A phenylalanine near the end of a helix stands out in this site on Rpo6, a subunit of archaeal DNA-directed RNA polymerase. The site combines a helical face with neighbouring strands and loops, and the binder is a 123-residue nanobody.

Target sequence: MSRTLKRYDKYIEAEKKIKIGSIFITRYERSRIIGARALQLAFQASPFIEIPQGVNDPLEIATYELENKMLPITIRRHLPNGTSQDVPVKWLINENY

Starting nanobody: QVQLVESGGGLAQAGGSLRLSCAASGRLSSDYVMAWFRQPPGKEREFVAAGSWSGSSTYYADSVKGRFTISRDNAKNTVYLQMNSLKPEDTAVYYCAAVRLRLSSNLDELSYWGQGTQVTVSS

Computed backbone of the complex, before any changes:
């Protein structure tokens, strides 16, 4: 199966599940998640993933955890009418921009 | 609900000092850590300093260690960042954060963030 077809399938699945906002994690969402998680790691929280050799910076570790979809965090998104959805971070597509 | 409000930002000369304040409205529990982050122009938000609830444990980014000091006044529900020996590369929007040490299922319960205060250091 080609890498292009596999990526297209995950976009379709994300669109089915995510009702509010983009299927992509926003810059603000990403920044808040990585910052909060890095702080937890700095205070000796256990990482959710095997850390590559040479990676010691909590921000790098948190970024790695996010990019590998290992963080059990939800984001609450709102419509102007007050409707909300709790979106698991692992559902969101994290395309580097 | 907790709201964080930063103050004390502004313009400083290289080598100068500024003191940032972060006032928390509402009640934070002892499982929150208070922290400062900053976002330099055109760059990602980066960690600056953090302190435990009791003040007994502090962490600093290497780029600020020895120059910046985090402290707190629990009676005023306020956290401070004393910034000495300022450099132009310290120019950024500085954000105060309160982050729960245990992982929560919801980001809004995991952390609270202020709106930021601008610090500009001229050479």
């Amino acid at each position: 199966m080609s890498r292009t077809l596999k990526r297209y399938d995950k976009y379709i699945e994300a669109e089915k599940k995510i009702k509010i906002g983009s299927i992509f994690i926003t810059r603000y969402e990403r920044s808040r998640i990585i910052g909060a998680r890095a702080l937890q790691l700095a205070f000796q929280a256990s990482p959710f993933i095997e850390i590559p050799q040479g990676v010691n910076d909590p921000l790098e570790i948190a970024t790695y955890e996010l990019e590998n979809k290992m963080l059990p965090i939800t984001i609450r998104r709102h419509l102007p009418n007050g409707t909300s959805q709790d979106v698991p971070v692992k559902w969101l597509i994290n395309e580097n921009y | 609900q907790v709201q964080l409000v930063e103050s004390g930002g502004g313009l400083a000369q290289a080598g100068g000092s500024l003191r940032l304040s972060c006032a928390a409205s509402g009640r934070l529990s002892s499982d929150y850590v208070m922290a400062w982050f900053r976002q330099p122009p055109g760059k990602e938000r980066e960690f600056v300093a953090a302190g435990s609830w009791s003040g007994s444990s502090t962490y600093y980014a290497d780029s600020v260690k020895g120059r910046f000091t985090i402290s707190r006044d629990n009676a005023k529900n306020t956290v401070y960042l004393q910034m000495n020996s300022l450099k132009p590369e310290d120019t950024a929007v500085y954000y105060c954060a309160a982050v729960r040490l245990r992982l929560s299922s919801n980001l809004d319960e995991l952390s609270y963030w202020g709106q930021g205060t601008q610090v500009t250091v001229s050479s």

All structures and binding effects described here are computed rather than measured. Numbering is sequential along each chain and follows no antibody scheme. Each trial mutates the best design so far, and its mutations carry forward only if they improve the prediction.

## Trial 1: L101Q

Predicted binding to the target, given L101Q, stays about level. The nanobody cannot be placed reliably with either leucine or glutamine at this CDR3 position, so there are no contacts to compare. Leucine stays.

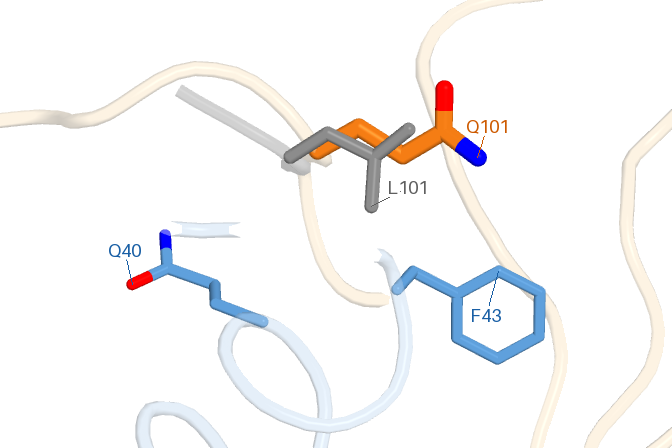
L101Q near target Q40 and F43, with the old side chain gray, the new one orange and target residues blue. Here and below, any dashes link polar atoms that lie close in one sampled model; the discussion ignores those that don't recur across predictions.

## Trial 2: L107F

Predicted affinity for L107F is improved. The previously unplaced nanobody now adopts a defined pose, with this CDR3 phenylalanine against target Y28, E29, R32, I33 and I75 and its backbone hydrogen-bonded to that of target T74. The larger, flat ring probably fills the space between helix and strand better than leucine. L107F carries forward.

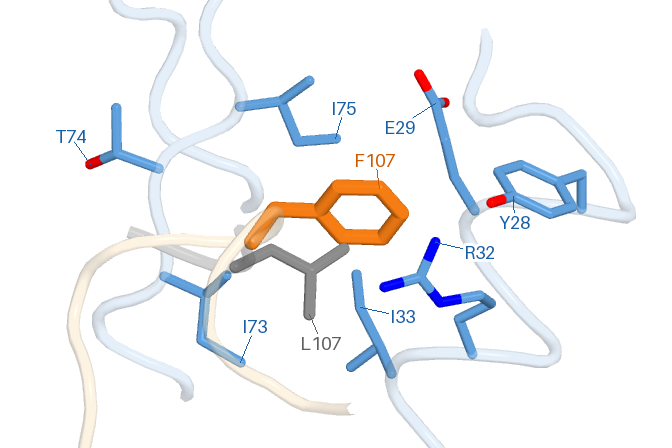
L107F among target Y28, E29, R32, I33 and I75.

## Trial 3: F107N

For F107N, computed binding to the target is far lower. The ring that lay between the target's helix and strand is gone, and the pose becomes uncertain again. A small polar amide appears to be a poor substitute beside target I33 and I75. Phenylalanine stays.

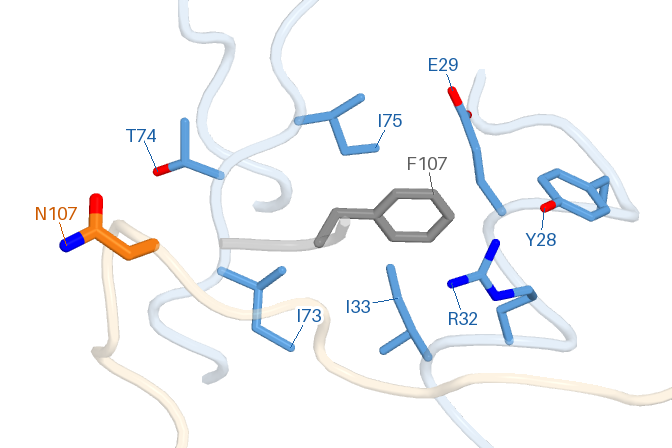
F107N laid onto the earlier design's pose, with target Y28, R32, I33 and I75.

## Trial 4: Y59M+D108E

Calculations indicate that Y59M+D108E is roughly neutral toward complex formation. In CDR2, methionine keeps the tyrosine's contact with target A42 but loses F43. In CDR3, D108 only grazes target R32, whereas the longer E108 rests against target R76 and hydrogen-bonds to its backbone. Binder L110 loses target I73. Gains and losses may cancel, and neither mutation is kept.

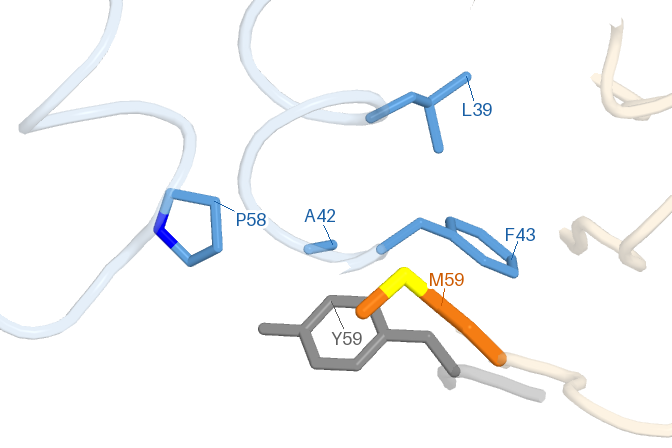
Y59M beside target L39, A42, F43 and P58.

## Trial 5: R100T

R100T yields a tighter predicted binder. Both residues at this CDR3 position make a backbone hydrogen bond to target Q40, so the differences lie elsewhere. Binder L101 now touches Q40, binder S104 meets target P72 and bonds to its backbone, and binder L103 leaves target F48 and P72. Threonine may help by reshaping the loop. R100T carries forward.

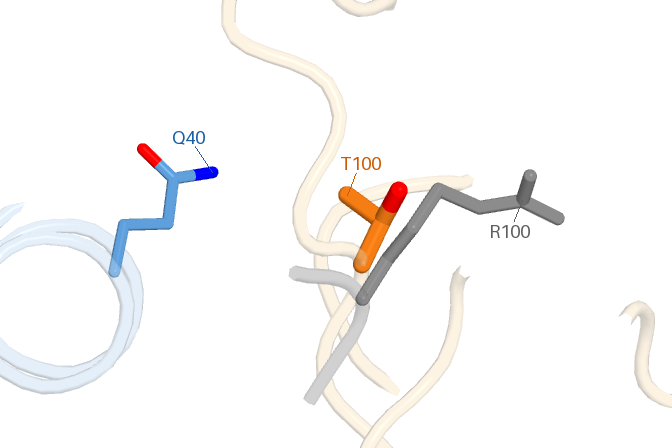
R100T beside target Q40.

## Trial 6: L101V

As far as modelled binding goes, L101V is strongly detrimental. The CDR3 leucine lies against target Q40, while the valine variant has no dependable pose. Valine is shorter and branches next to the backbone, which may cost reach or strain the loop. Leucine is retained.

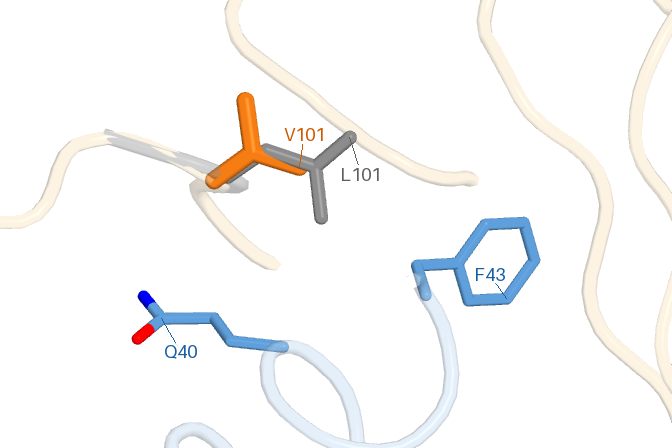
L101V near target Q40 and F43.

## Trial 7: V33H

Predicted binding, given V33H, drops sharply. This CDR1 valine contacts target L39 and F43, and with histidine the complex is no longer placed with confidence. A larger, polar ring probably fits this hydrophobic patch poorly. The mutation is discarded.

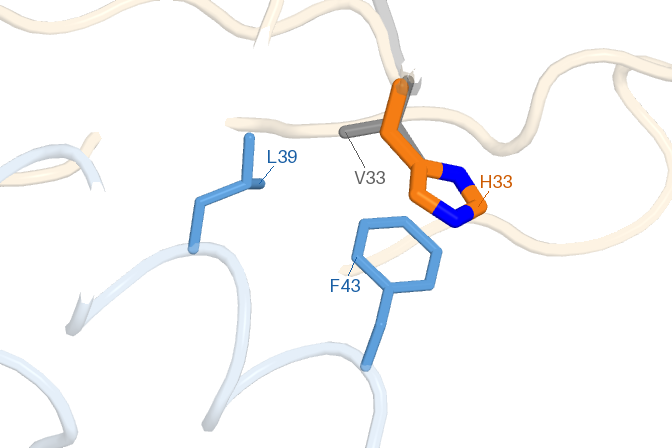
V33H beside target L39 and F43.

## Trial 8: S105D

Computed affinity for S105D is severely compromised. In CDR3, S105 forms backbone hydrogen bonds with the backbone of target P72 and T74, much as neighbouring strands do. The aspartate variant lacks a reliable pose, possibly because aspartate favors extended structure poorly and is costly to shield from water. It is not kept.

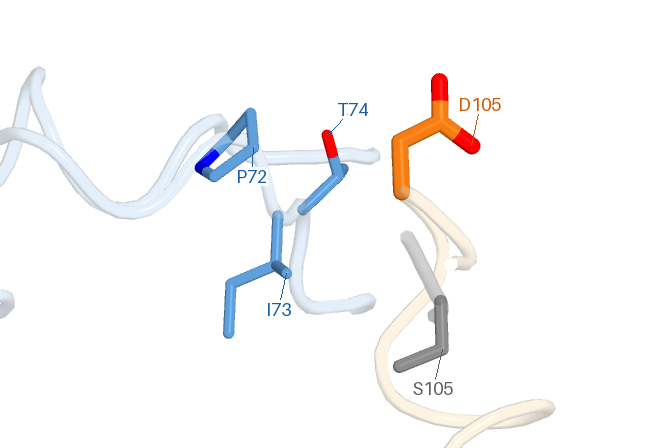
S105D alongside target P72, I73 and T74.

## Trial 9: Y59M

For Y59M alone, predicted binding is steady. Methionine touches target A42 and F43 just as tyrosine does, suggesting that this CDR2 position can supply nonpolar surface without a ring or hydroxyl. The best design so far is unchanged.

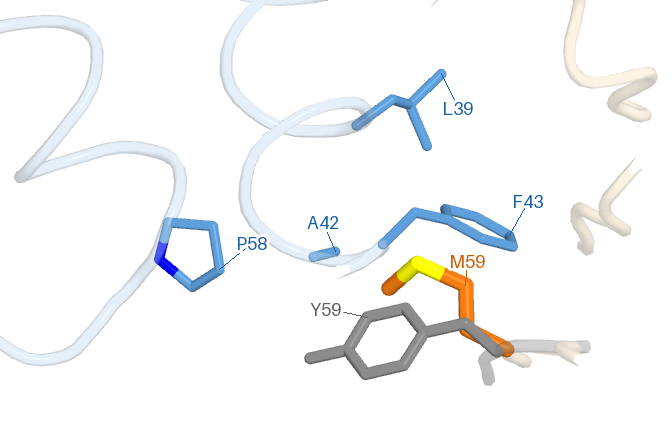
Y59M with target L39, A42, F43 and P58.

## Trial 10: L110V

Calculations indicate that L110V strongly disfavors complex formation. The CDR3 leucine sits against target I33, A36 and I73, whereas valine leaves the pose unresolved. Although also hydrophobic, valine may be too short to reach this surface. Leucine stays.

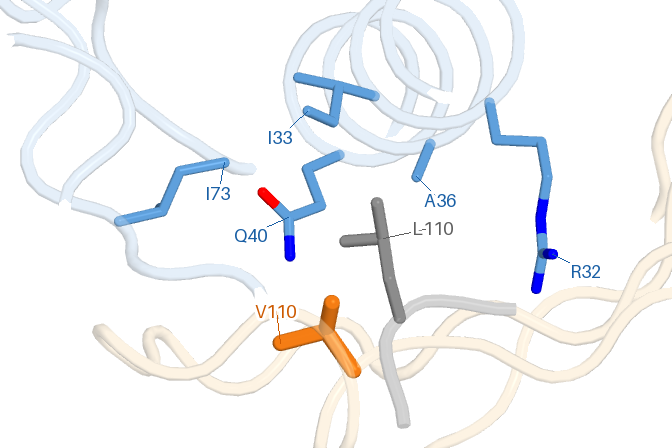
L110V near target R32, I33, A36 and I73.

## Trial 11: S104T+S105V

S104T+S105V yields a tighter predicted binder. In CDR3, T104 still rests on target P72 but lacks the serine's hydrogen bond, and V105 preserves the backbone pairing with target P72 and T74. Binder L103 regains target F48, while binder S111 loses its hydrogen bonds to target R32. Both new residues are beta-branched and may stabilize an extended backbone, though their effects cannot be separated. Both carry forward.

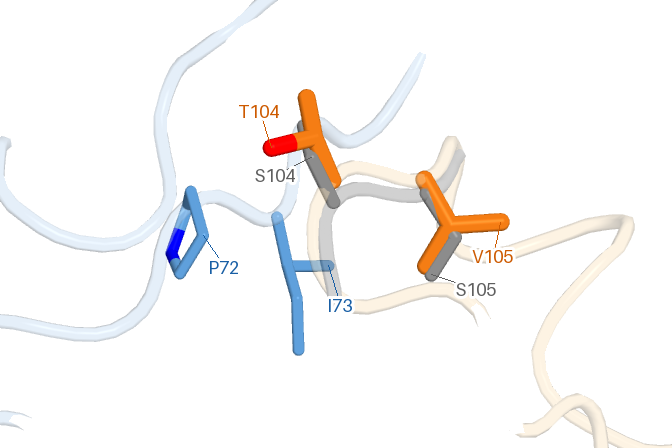
S104T+S105V beside target P72 and I73.

## Trial 12: T104S+N106S

As far as predicted binding goes, T104S+N106S is detrimental. Binder position 104 keeps its contact with target P72. Further along CDR3, the hydrogen bond from N106 to target T74 gives way to a serine that merely brushes target I73 and T74. Either smaller side chain could be responsible, and the pair is dropped.

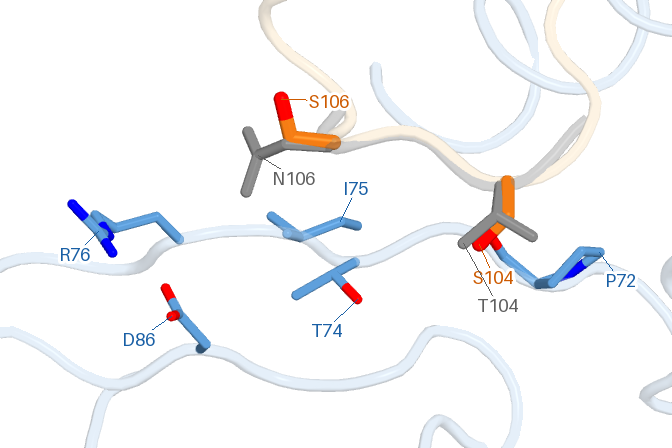
T104S+N106S with target P72, T74 and R76.

## Trial 13: V105P+F107P

Modelled binding, given V105P+F107P, drops steeply. Both original residues pair with the target's backbone, and the variant has no trustworthy pose. Proline lacks an amide hydrogen and restricts the chain, so it plausibly disrupts that pairing. The ring between the target's helix and strand is lost as well. Neither mutation is kept.

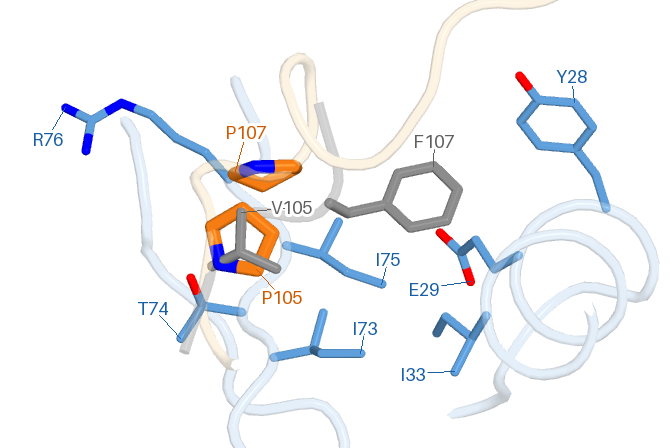
V105P+F107P laid onto the earlier design's pose, with target Y28, I33, T74 and I75.

## Trial 14: T104F

Predicted affinity for T104F is compromised. Phenylalanine contacts target P72 as threonine does, but neighbouring binder V105 loses its backbone hydrogen bond to that proline. The bulky ring may push this end of the paired segment out of line. Threonine stays.

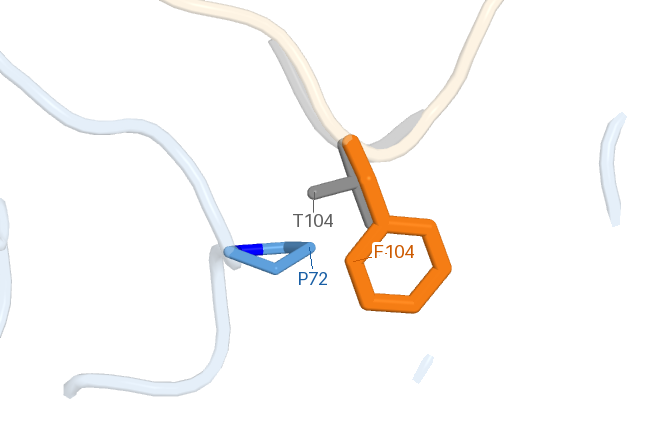
T104F beside target P72.

## Trial 15: N106L

For N106L, computed binding is steady. Leucine trades the asparagine's hydrogen bond to target T74 for packing against T74 and R76, and binder L110 picks up target I73. Nonpolar contact appears to compensate for the lost bond. With no clear gain, asparagine remains.

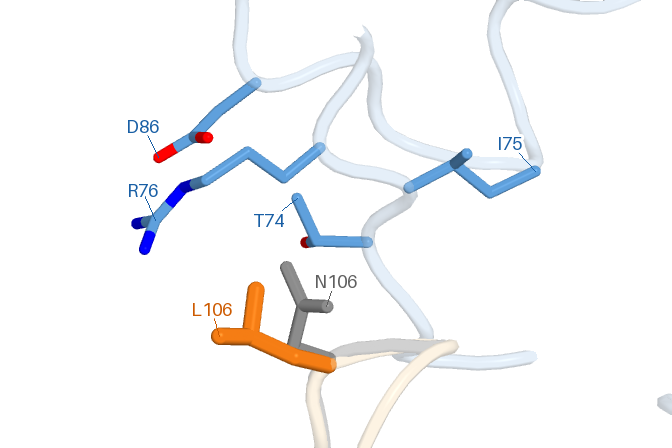
N106L near target T74, I75, R76 and D86.

## Trial 16: R102T

Calculations indicate that R102T disfavors complex formation. This CDR3 position keeps its backbone hydrogen bond to target Q40. In the binder's framework, F37 gains contact with target L39, and E44 forms a salt bridge with target R27. However, binder V33 loses target L39, and binder V105 loses its backbone bond to target P72. The pattern suggests an unfavorable shift in pose, and arginine stays.

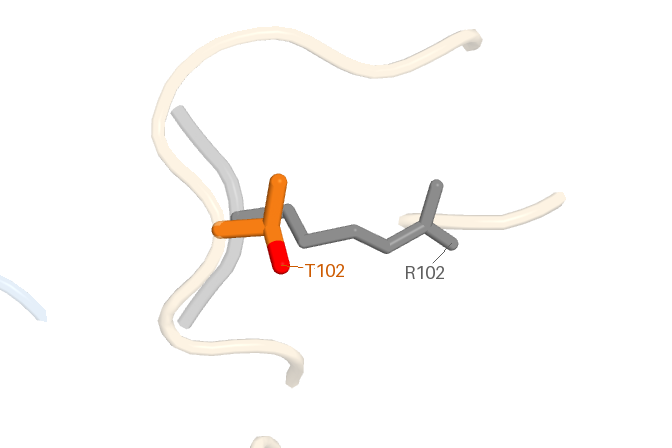
R102T, with no target residue close enough to be drawn.

## Trial 17: V33H

V33H, now applied to the design carrying T104 and V105, yields a far looser predicted binder. Histidine keeps the valine's contact with target F43 but loses target L39, which binder A35 touches instead. Binder Y59 also loses F43. This again suggests that histidine is too large or polar for the patch, and it is discarded.

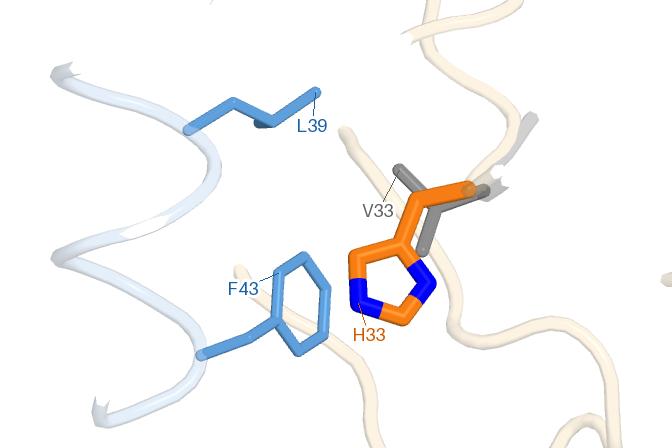
V33H with target L39 and F43.

## Trial 18: L110G

As far as computed binding goes, L110G is highly detrimental. Leucine covers target I33 and A36, whereas glycine makes no lasting contact. Binder A35, F37 and V99 gain target L39, G35 and Q40, respectively, but binder L101 and R102 lose their hold on Q40, and binder V105 loses its bond to target P72. As with valine, too little side chain may remain to seat CDR3. Leucine is retained.

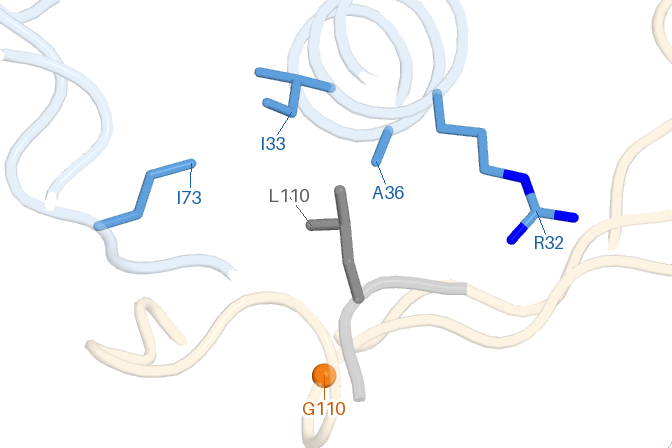
L110G near target R32, I33, A36 and I73.

## Trial 19: R102S+V105K

Predicted binding, given R102S+V105K, drops sharply. S102 only skims target Q40, without the arginine's backbone bond, and K105 pairs with target T74 but no longer P72. Binder N106 loses its bond to T74, and binder F107 loses target Y28 and E29. New contacts from binder A35 and F37 to target L39 and G35 apparently cannot offset this loosening of CDR3. Neither mutation can be blamed alone, and neither is kept.

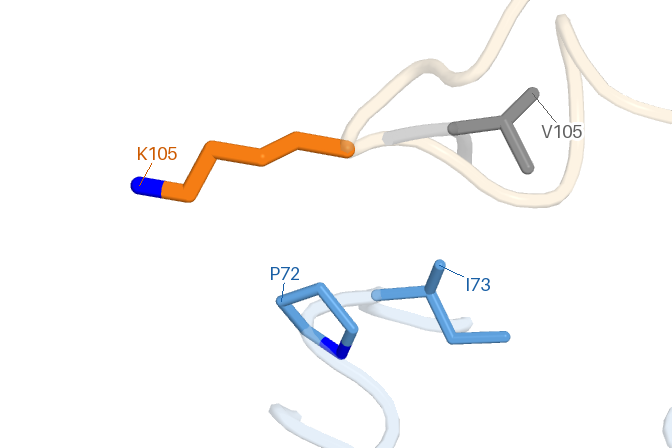
V105K beside target P72 and I73.

## The resulting design

The overall best design is R100T+S104T+S105V+L107F. It is predicted to bind far better than the starting nanobody, with moderate confidence in the modelled interface.

Final sequence: QVQLVESGGGLAQAGGSLRLSCAASGRLSSDYVMAWFRQPPGKEREFVAAGSWSGSSTYYADSVKGRFTISRDNAKNTVYLQMNSLKPEDTAVYYCAAVTLRLTVNFDELSYWGQGTQVTVSS

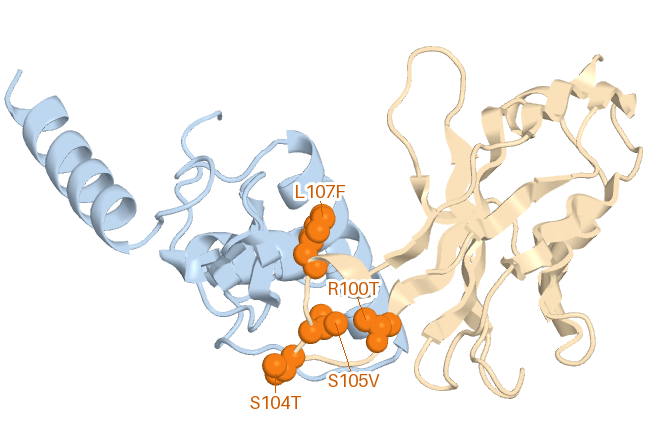
The whole final complex, with the target pale blue, the binder pale orange and side chains that differ from the start as orange spheres.

## What the target wants from a binder

The predictions favor a CDR3 that pairs with the target's strand while covering the adjacent helix. Binder position 107 does best with phenylalanine, set among target Y28, E29, R32, I33 and I75, and position 110 with leucine against target I33 and A36. Backbone hydrogen bonds join binder 105 and 107 to the target's P72–T74 segment, where the beta-branched binder pair T104 and V105 is preferred. Around target Q40, the favored binder residues are T100, L101 and R102. The target's L39 and F43 patch suits a compact hydrophobic valine at binder 33.

There is some latitude at binder 59, which accepts methionine, and at 106, which accepts leucine. The predictions argue against histidine at 33, valine at 101, threonine at 102, a bulky ring at 104, aspartate at 105, a small polar residue at 107, prolines in the paired segment and shorter side chains at 110. New framework contacts are not expected to make up for weakened CDR3 pairing.